Editing a nanobody against a Leptospira gomenensis DUF3630 family protein

The target, a DUF3630 family protein from Leptospira gomenensis: MQKYSWYRNEKGIYLCLSEYDSYDSFDEALDLIYKLLNCSFTEPIDAGYMKISDFNYEEEKLTLVFHEDLGCSIFGSFTQEETLKKIASLLPELKET

The starting nanobody, numbered sequentially along its chain: QVQLQESGGGLVQAGGSLRLSCAASGSISSFVRMDWDRQAPGKQRELVATITARGRITYADSVKGRFTISRDNAKNTVYLQMNSLKPEDTAVYYCNAKELLDPLEEKDYWGQGTQVTVSS

Predicted complex (target, then binder):
């Protein structure tokens, strides 16, 4: 299993975090990103089927998302693709697979 | 705007099989979820099968073991293989897709439906 994957549409790019695929894993994903990037998050908006929180990395706003059909991901615009690729390169290896 | 077109419906004897297709006018790789729903005359629309972007597949209890949903991204098409058909499966079958644009904006697409009629 890859540690991440990409989902793209007309509005932007989602960096999907393969190991974080549930509502409960949102807090785990948030903690991971905090440790990797030393960033702070806005208070999450929680609709149950979806949960989101914004953070800034290198002066760019990005959004941590949980969606029931997509899992946890980081959303950015097309101009932020290189920033998302940089974040992807920092993700830890899958330890037990 | 993406359009969905169902095909493959028709009249079939009980115990028979049909394969429905839902062809999209654009890429289906941008959909977080694709569903097959059905509606019989005078009844509420019923979710039949779901396939998500992460590959999670679910079925209504009434069709599990008989129906199979699948997708072919190269053809931008989702299929519903329907085996061991029963008169109770008679309905108009609709394809539905959901696209998550930015985190606060979802888009919903529906096909026009295809009739499936199962005679006893």
């Amino acid at each position: 299993m890859q540690k991440y994957s990409w989902y793209r549409n007309e509005k932007g790019i989602y960096l999907c975090l393969s190991e974080y695929d549930s509502y409960d894993s949102f807090d785990e994903a948030l903690d991971l990103i905090y440790k990797l990037l030393n960033c702070s998050f806005t208070e999450p908006i929680d609709a149950g089927y979806m949960k989101i929180s914004d953070f800034n990395y290198e002066e760019e706003k990005l959004t941590l998302v949980f969606h029931e059909d997509l899992g946890c991901s980081i959303f950015g615009s097309f101009t932020q693709e290189e920033t998302l690729k940089k974040i992807a390169s920092l993700l830890p290896e899958l330890k037990e697979t | 705007q993406v359009q969905l077109q169902e095909s493959g419906g028709g009249l079939v004897q009980a115990g028979g099989s049909l394969r429905l297709s839902c062809a999209a006018s654009g890429s289906i790789s941008s959909f977080v979820r694709m569903d097959w729903d059905r509606q019989a005359p005078g009844k509420q629309r019923e979710l039949v099968a779901t396939i998500t972007a992460r590959g999670r597949i679910t079925y209504a209890d009434s069709v599990k073991g008989r129906f199979t949903i699948s997708r072919d991204n190269a053809k931008n098409t989702v299929y519903l293989q329907m085996n061991s058909l029963k008169p109770e499966d008679t309905a108009v079958y609709y394809c539905n897709a959901k696209e998550l644009l930015d985190p606060l904006e979802e888009k919903d697409y529906w096909g026009q439906g295809t009739q499936v009629t199962v005679s006893s």

All structures and binding changes here are computed predictions, not experimental observations.

Predicted binding by the Pro103Tyr variant trails that of the starting design. In the binder's CDR3, Pro103 rests against target Thr63, Val65 and Phe75. Tyrosine keeps these, reaches Ile52 and makes a backbone hydrogen bond to Tyr14. However, binder Leu101 loses its packing against target Asn9, and binder Leu104 leaves Ile52, so the larger ring may gain contacts at its neighbours' expense.

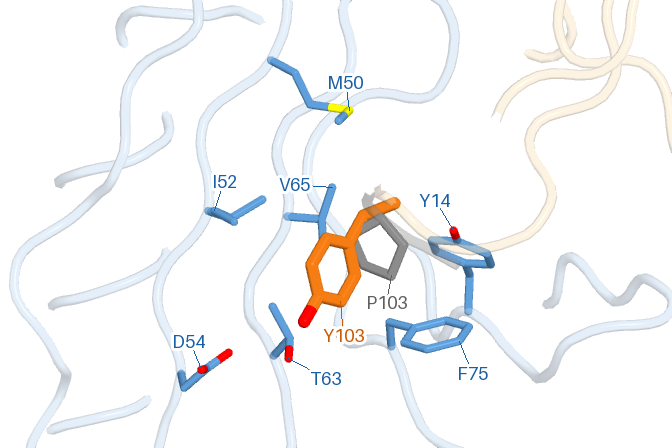
Pro103Tyr near target Tyr14, Ile52, Thr63, Val65 and Phe75, with the old side chain gray, the new one orange and target residues blue. Dashes in these pictures mark polar contacts in a single prediction; the text follows the consensus of the predictions, so the two can differ.

The Phe31Leu + Leu101Lys variant's predicted affinity for the target falls sharply, and the complex cannot be modelled reliably. Binder Phe31, in CDR1, only grazes target Tyr7, while Leu101 lies against target Asn9, Glu10 and Lys11 and hydrogen-bonds through its backbone to Asn9 and Tyr14. A positive charge beside Lys11 could be unfavorable, but neither edit is isolated.

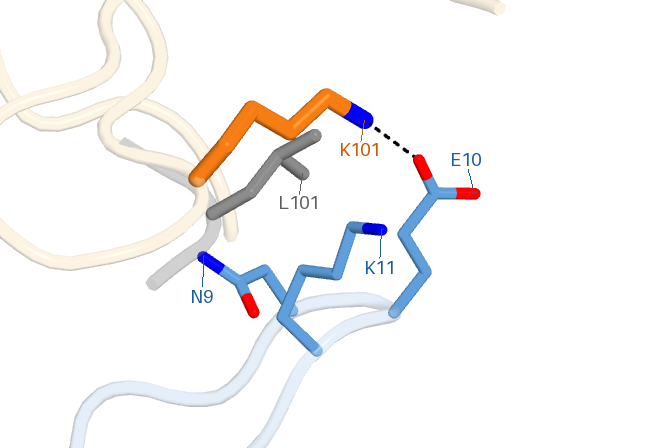
Leu101Lys with target Asn9, Glu10 and Lys11.

Checked in silico, Val32Ile + Leu100Phe looks like a major downgrade, with no dependable binding geometry. Binder Val32 fits against target Tyr7, Asp69 and Leu70, and Leu100 against Tyr14, Met50 and His67. Both replacements stay hydrophobic but add bulk, which these sites may not accommodate.

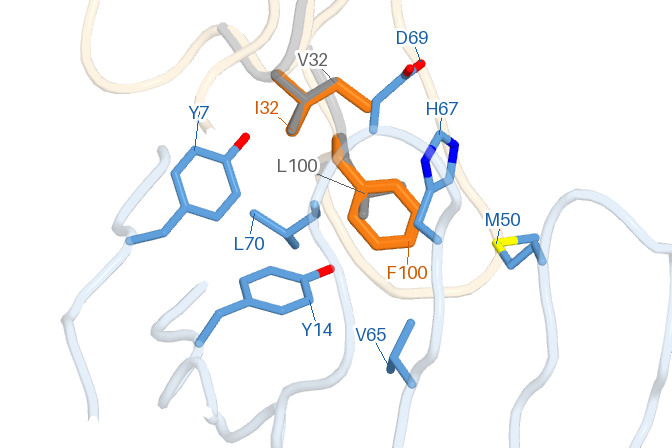
Val32Ile + Leu100Phe among target Tyr7, Tyr14, Met50, His67, Asp69 and Leu70.

Carrying Ser30Glu + Leu100Arg, the binder is predicted to interact far more weakly than the starting design, and its placement is uncertain. Ser30 contributes a backbone hydrogen bond to target Tyr7, which needs no particular side chain. Arginine at 100 would bring a charge into a largely nonpolar site, a plausible but unseparated cause.

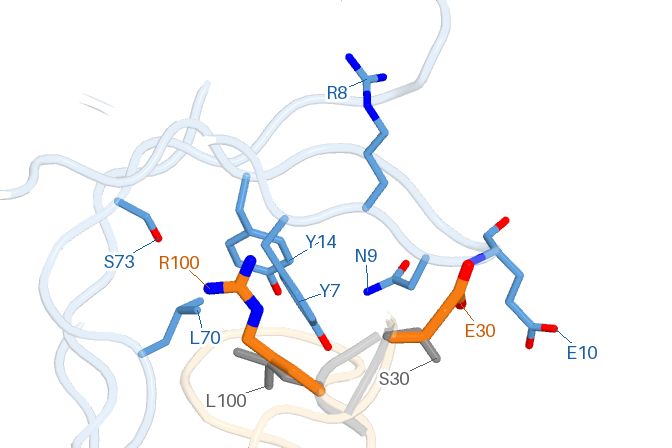
Ser30Glu + Leu100Arg laid onto the earlier design's pose, near target Tyr7, Arg8, Asn9, Glu10 and Tyr14.

With Arg56Ile + Leu101Val, predicted binding comes out much weaker, without a trustworthy pose. Arg56, in the binder's CDR2, only brushes target Glu68. Removing a positive charge near that acid might matter, as might shortening the side chain that lies along target Asn9, Glu10 and Lys11.

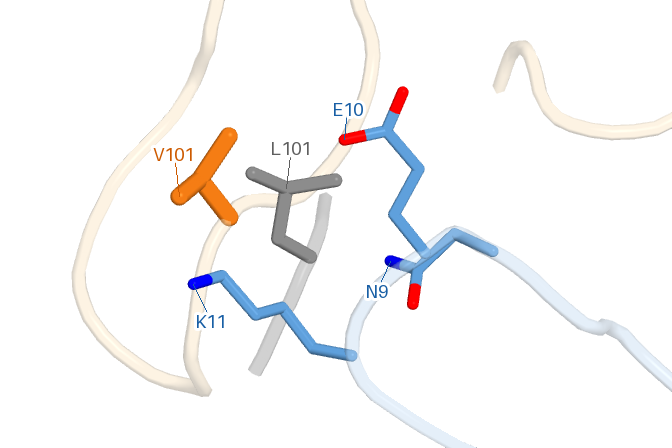
Leu101Val with target Asn9, Glu10 and Lys11.

Modelled binding by the Leu101Ile + Pro103Phe variant falls behind that of the starting design. Phe103 adds target Tyr14, Met50 and Ile52 to proline's contacts, but Ile101 gives up leucine's hydrogen bonds and packing, merely skimming Lys11. Binder Leu100, Asp102 and Leu104 also lose contacts, and binder Glu99 and Glu106 approach the like charges of target Glu10 and Asp69. These costs seem to outweigh the ring's wider reach.

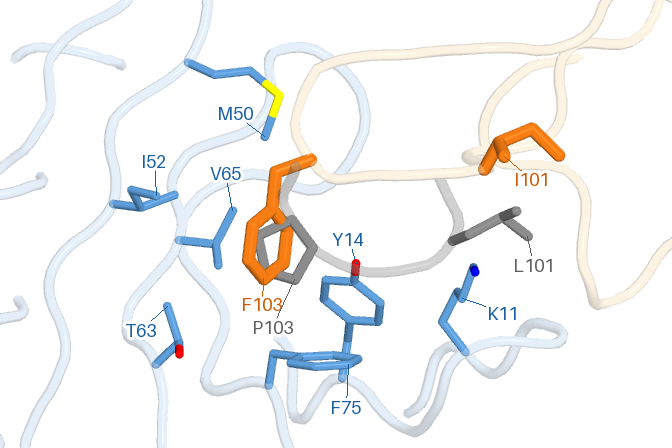
Leu101Ile + Pro103Phe with target Lys11, Tyr14, Met50, Ile52, Val65 and Phe75.

The Phe31Val + Pro103Ile variant's computed affinity drops steeply, and no reliable arrangement emerges. Isoleucine is nonpolar enough for target Val65 and Phe75 but lacks proline's backbone constraint. Alternatively, binder Phe31 may support CDR1 despite hardly meeting the target.

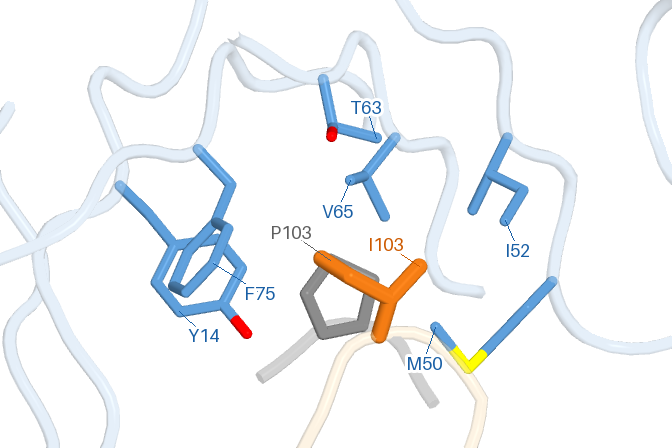
Pro103Ile with target Thr63, Val65 and Phe75.

Leu100Lys + Leu101Val looks like a severe downgrade in silico, leaving the binder's position unresolved. Both leucines hydrogen-bond to target Asn9 through their backbones. Adding a charge beside target Met50 and a beta-branched residue next in the loop may upset this stretch of CDR3.

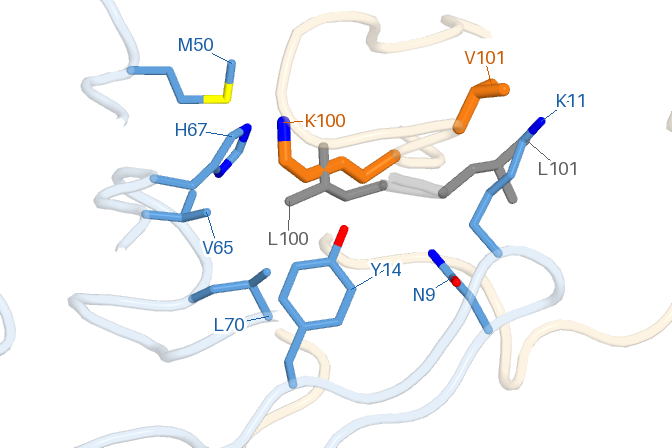
Leu100Lys + Leu101Val with target Asn9, Lys11, Tyr14, Met50 and His67.

Carrying Arg54His + Leu101Ile, the binder forms a far weaker predicted interaction, with no settled pose. Arg54, in CDR2, makes a salt bridge with target Asp21 and hydrogen bonds to the backbone of Ser18 and Leu70. Shorter and mostly neutral, histidine is unlikely to reproduce these, though the edit at 101 may share responsibility.

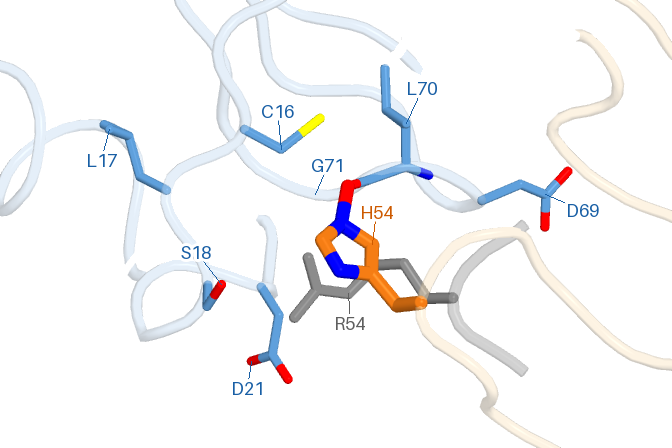
Arg54His with target Leu17, Ser18, Asp21, Leu70 and Gly71.

With Glu99Met + Pro103Tyr, computed binding comes out weaker than for the starting design. Binder Met99 settles against target Asn9, which glutamate only grazes, and Tyr103 spreads onto Met50 and Ile52. Binder Leu100 and Leu104 lose those same two partners, again suggesting competition for space. New links from binder Arg54 to the backbone of target Leu17 and from binder Lys107 to target Glu10 apparently do not compensate.

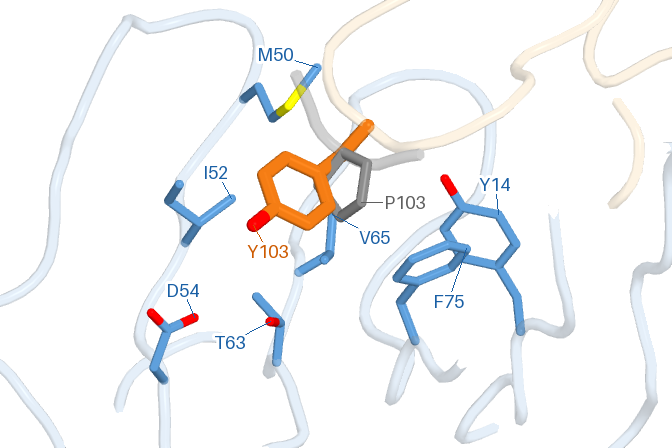
Pro103Tyr with target Tyr14, Met50, Ile52, Thr63, Val65 and Phe75.

Predicted binding by the Glu99Gln variant surpasses that of the starting design. Like glutamate, glutamine has only marginal contact with target Tyr7 and Asn9, but binder Glu106 adds a hydrogen bond to target Tyr49 alongside its bond to His67. Removing a negative charge near target Glu10 may help the loop settle. This becomes the best design so far and the base for further edits.

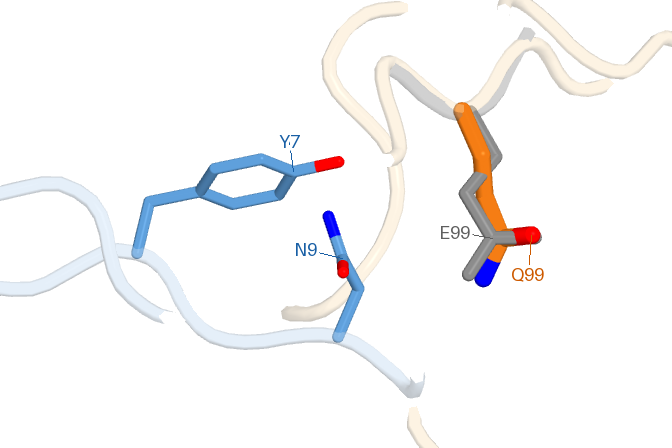
Glu99Gln with target Tyr7 and Asn9.

The Arg33Leu + Glu106Gln variant's predicted affinity decreases greatly relative to the best design so far. Binder Leu33 still rests against target Asp69, and Gln106 keeps the hydrogen bonds to Tyr49 and His67, so the contacts do not explain the loss. Both edits remove a charge, and arginine's attraction to Asp69 could be part of what is missing.

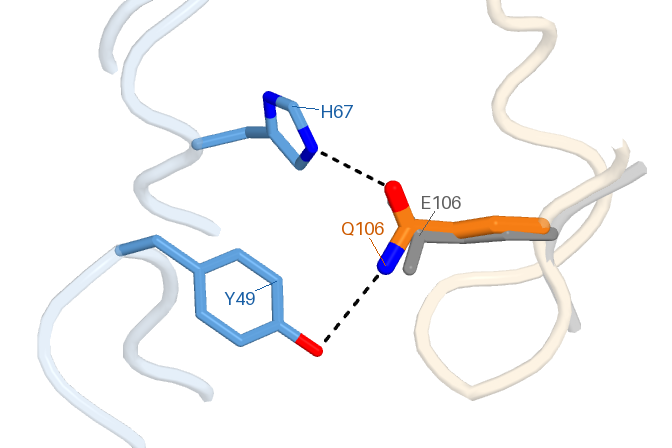
Glu106Gln with target Tyr49 and His67.

Checked computationally, Phe31Leu + Pro103Thr looks like a large step down, with no credible complex. Threonine brings a hydroxyl toward the nonpolar target Val65 and Phe75. Binder Phe31 is also replaced once more, so its role remains entangled with that of a second edit.

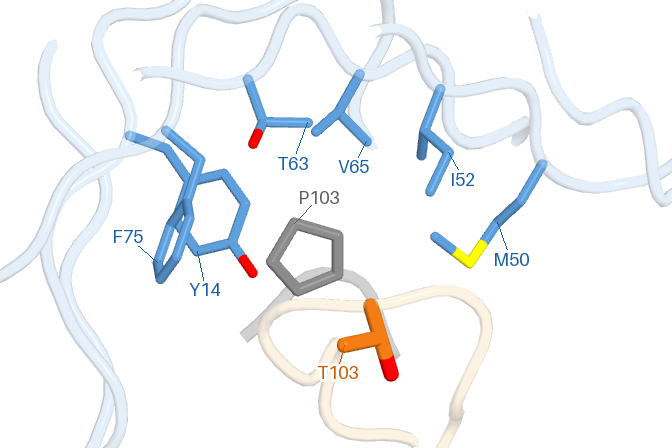
Pro103Thr with target Thr63, Val65 and Phe75.

Carrying Arg33Phe + Leu101Ile, the binder is expected to hold the target much more weakly than the best design so far, and cannot be placed with confidence. Position 33 loses its positive charge beside target Asp69, and position 101 takes the isoleucine that earlier drew away from target Asn9 and Glu10. Either could contribute.

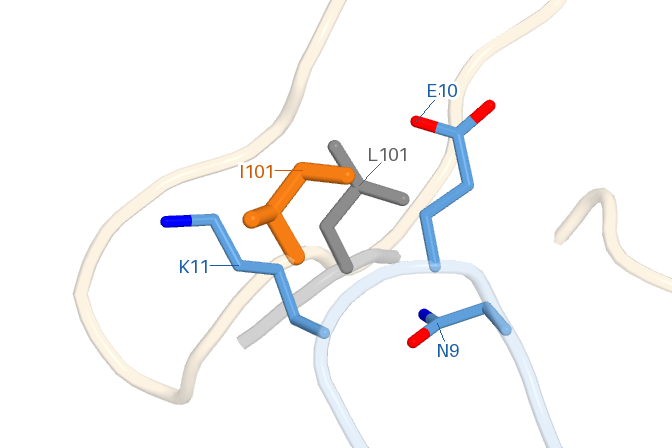
Leu101Ile with target Asn9, Glu10 and Lys11.

With Pro103Phe + Leu104Phe, predicted binding comes out stronger than for the best design so far. Phe103 covers target Tyr14, Met50, Ile52, Thr63, Val65 and Phe75. Where Leu104 meets only Ile52, Phe104 also reaches Ile45, Ala47 and Met50 and makes a backbone hydrogen bond to Tyr49. Binder Leu101 lets go of target Asn9 and Glu10, but broader hydrophobic burial probably outweighs that.

In the earlier variants with an aromatic ring at 103, Leu104 loses Ile52. Here both rings touch it, suggesting that they work as a pair. Both edits are carried forward.

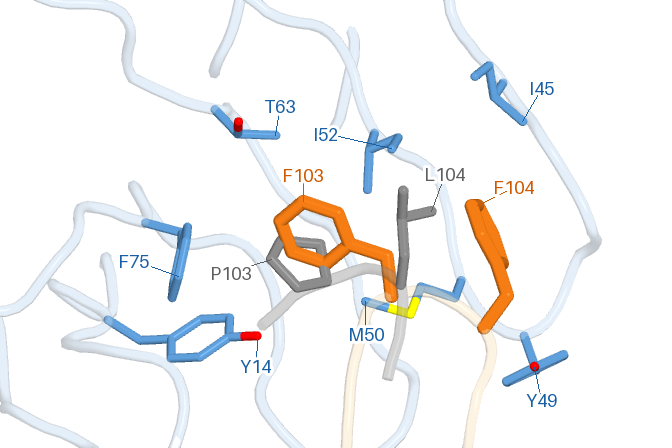
Pro103Phe + Leu104Phe with target Tyr14, Ile45, Tyr49, Met50, Ile52 and Phe75.

Computed binding by the Ser30Arg + Lys98Arg variant exceeds that of the best design so far. Binder Arg30 retains serine's backbone hydrogen bond to target Tyr7. Lys98 has no lasting target contact, whereas the longer arginine forms a salt bridge with target Glu68, and binder Arg54 shifts toward the backbone of target Leu17 and Ser18. The bridge and the extra positive charge facing an acidic target may both help. Both edits are kept.

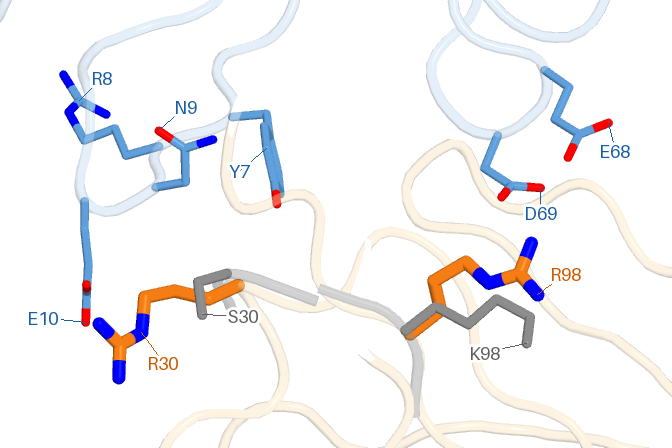
Ser30Arg + Lys98Arg with target Tyr7, Glu10, Glu68 and Asp69.

The Ser29Asn + Phe103Tyr variant's modelled affinity decreases markedly. Binder position 29 stays at the fringe of target Tyr7. Tyr103 gains a hydrogen bond to target Thr63 but loses Tyr14 and Met50, while binder Arg98, Asp102 and Glu106 lose their links to target Glu68, Lys11 and Tyr49, respectively. Satisfying the hydroxyl may pull the ring out of place, although this edit is not isolated.

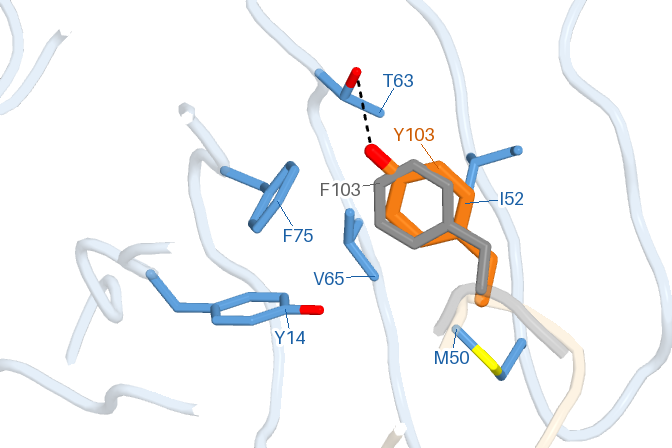
Phe103Tyr with target Tyr14, Met50, Ile52, Thr63, Val65 and Phe75.

In silico, Arg30Phe + Arg33Val looks like a heavy downgrade, and the binding geometry becomes uncertain. The binder's CDR1 trades two positive charges for hydrophobic groups, probably a poor match for a surface bearing target Glu10 and Asp69.

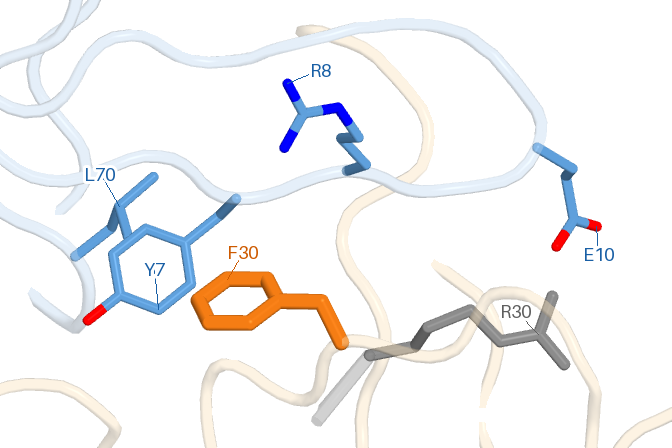
Arg30Phe with target Tyr7, Arg8, Glu10 and Leu70.

Carrying Leu100Ile, the binder forms a predicted interaction far weaker than that of the best design so far. Isoleucine keeps target His67 and the backbone hydrogen bond to Asn9, and adds one to Tyr7, but no longer reaches Tyr14 or Met50. Since the two residues are isomers, the site appears to depend on leucine's shape as well as its hydrophobicity.

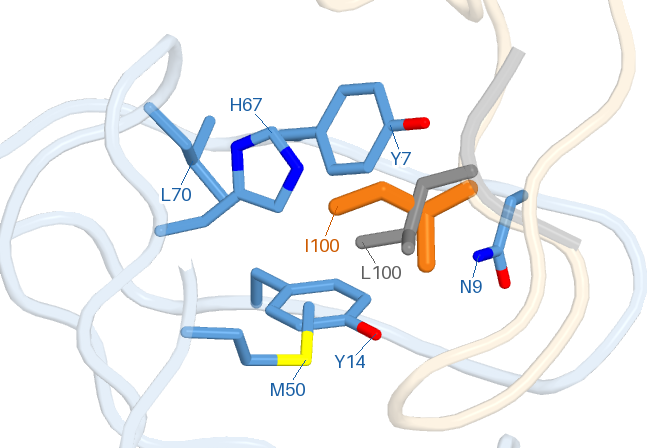
Leu100Ile with target Tyr7, Asn9, Tyr14, Met50 and His67.

The best design overall carries Ser30Arg + Lys98Arg + Glu99Gln + Pro103Phe + Leu104Phe. It is predicted to bind far more strongly than the starting design, with a confidently modelled interface.

Its sequence: QVQLQESGGGLVQAGGSLRLSCAASGSISRFVRMDWDRQAPGKQRELVATITARGRITYADSVKGRFTISRDNAKNTVYLQMNSLKPEDTAVYYCNARQLLDFFEEKDYWGQGTQVTVSS

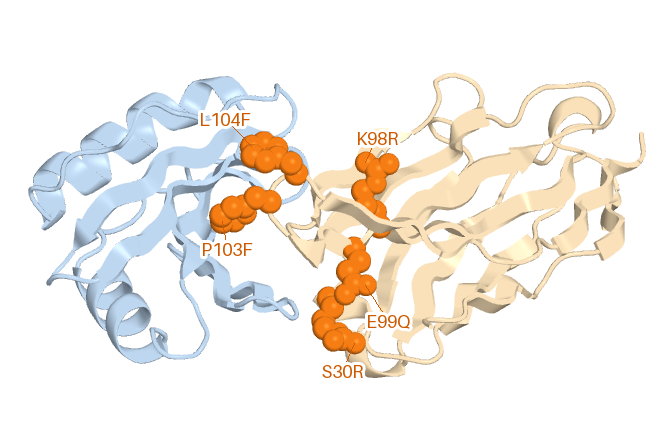
The whole final complex, with the target pale blue, the binder pale orange and side chains that differ from the start as orange spheres.

For this target, the predictions favor a hydrophobic CDR3 core: leucine at binder position 100 against target Tyr14, Met50 and His67, and paired phenylalanines at 103 and 104 covering the patch formed by Ile45, Met50, Ile52, Val65 and Phe75. Around it they favor arginines, with binder Arg98 bridging to target Glu68, Arg33 beside Asp69, and Arg54 bonding to the backbone of Leu17, Ser18 and Leu70. Binder Arg30 and Val32 hold CDR1 against target Tyr7, Glu106 hydrogen-bonds to target Tyr49 and His67, and neutral glutamine is preferred to glutamate at 99.

The predictions most directly disfavor isoleucine at binder position 100, and tyrosine at 103 fares poorly in every variant that has it. They also argue against charge or extra bulk at 100, hydrophobic replacements for the CDR1 arginines, and changes to Phe31 or Leu101, though all of these are tested only in pairs. Added contacts at one position are not enough in these models when the rest of the loop loses its fit.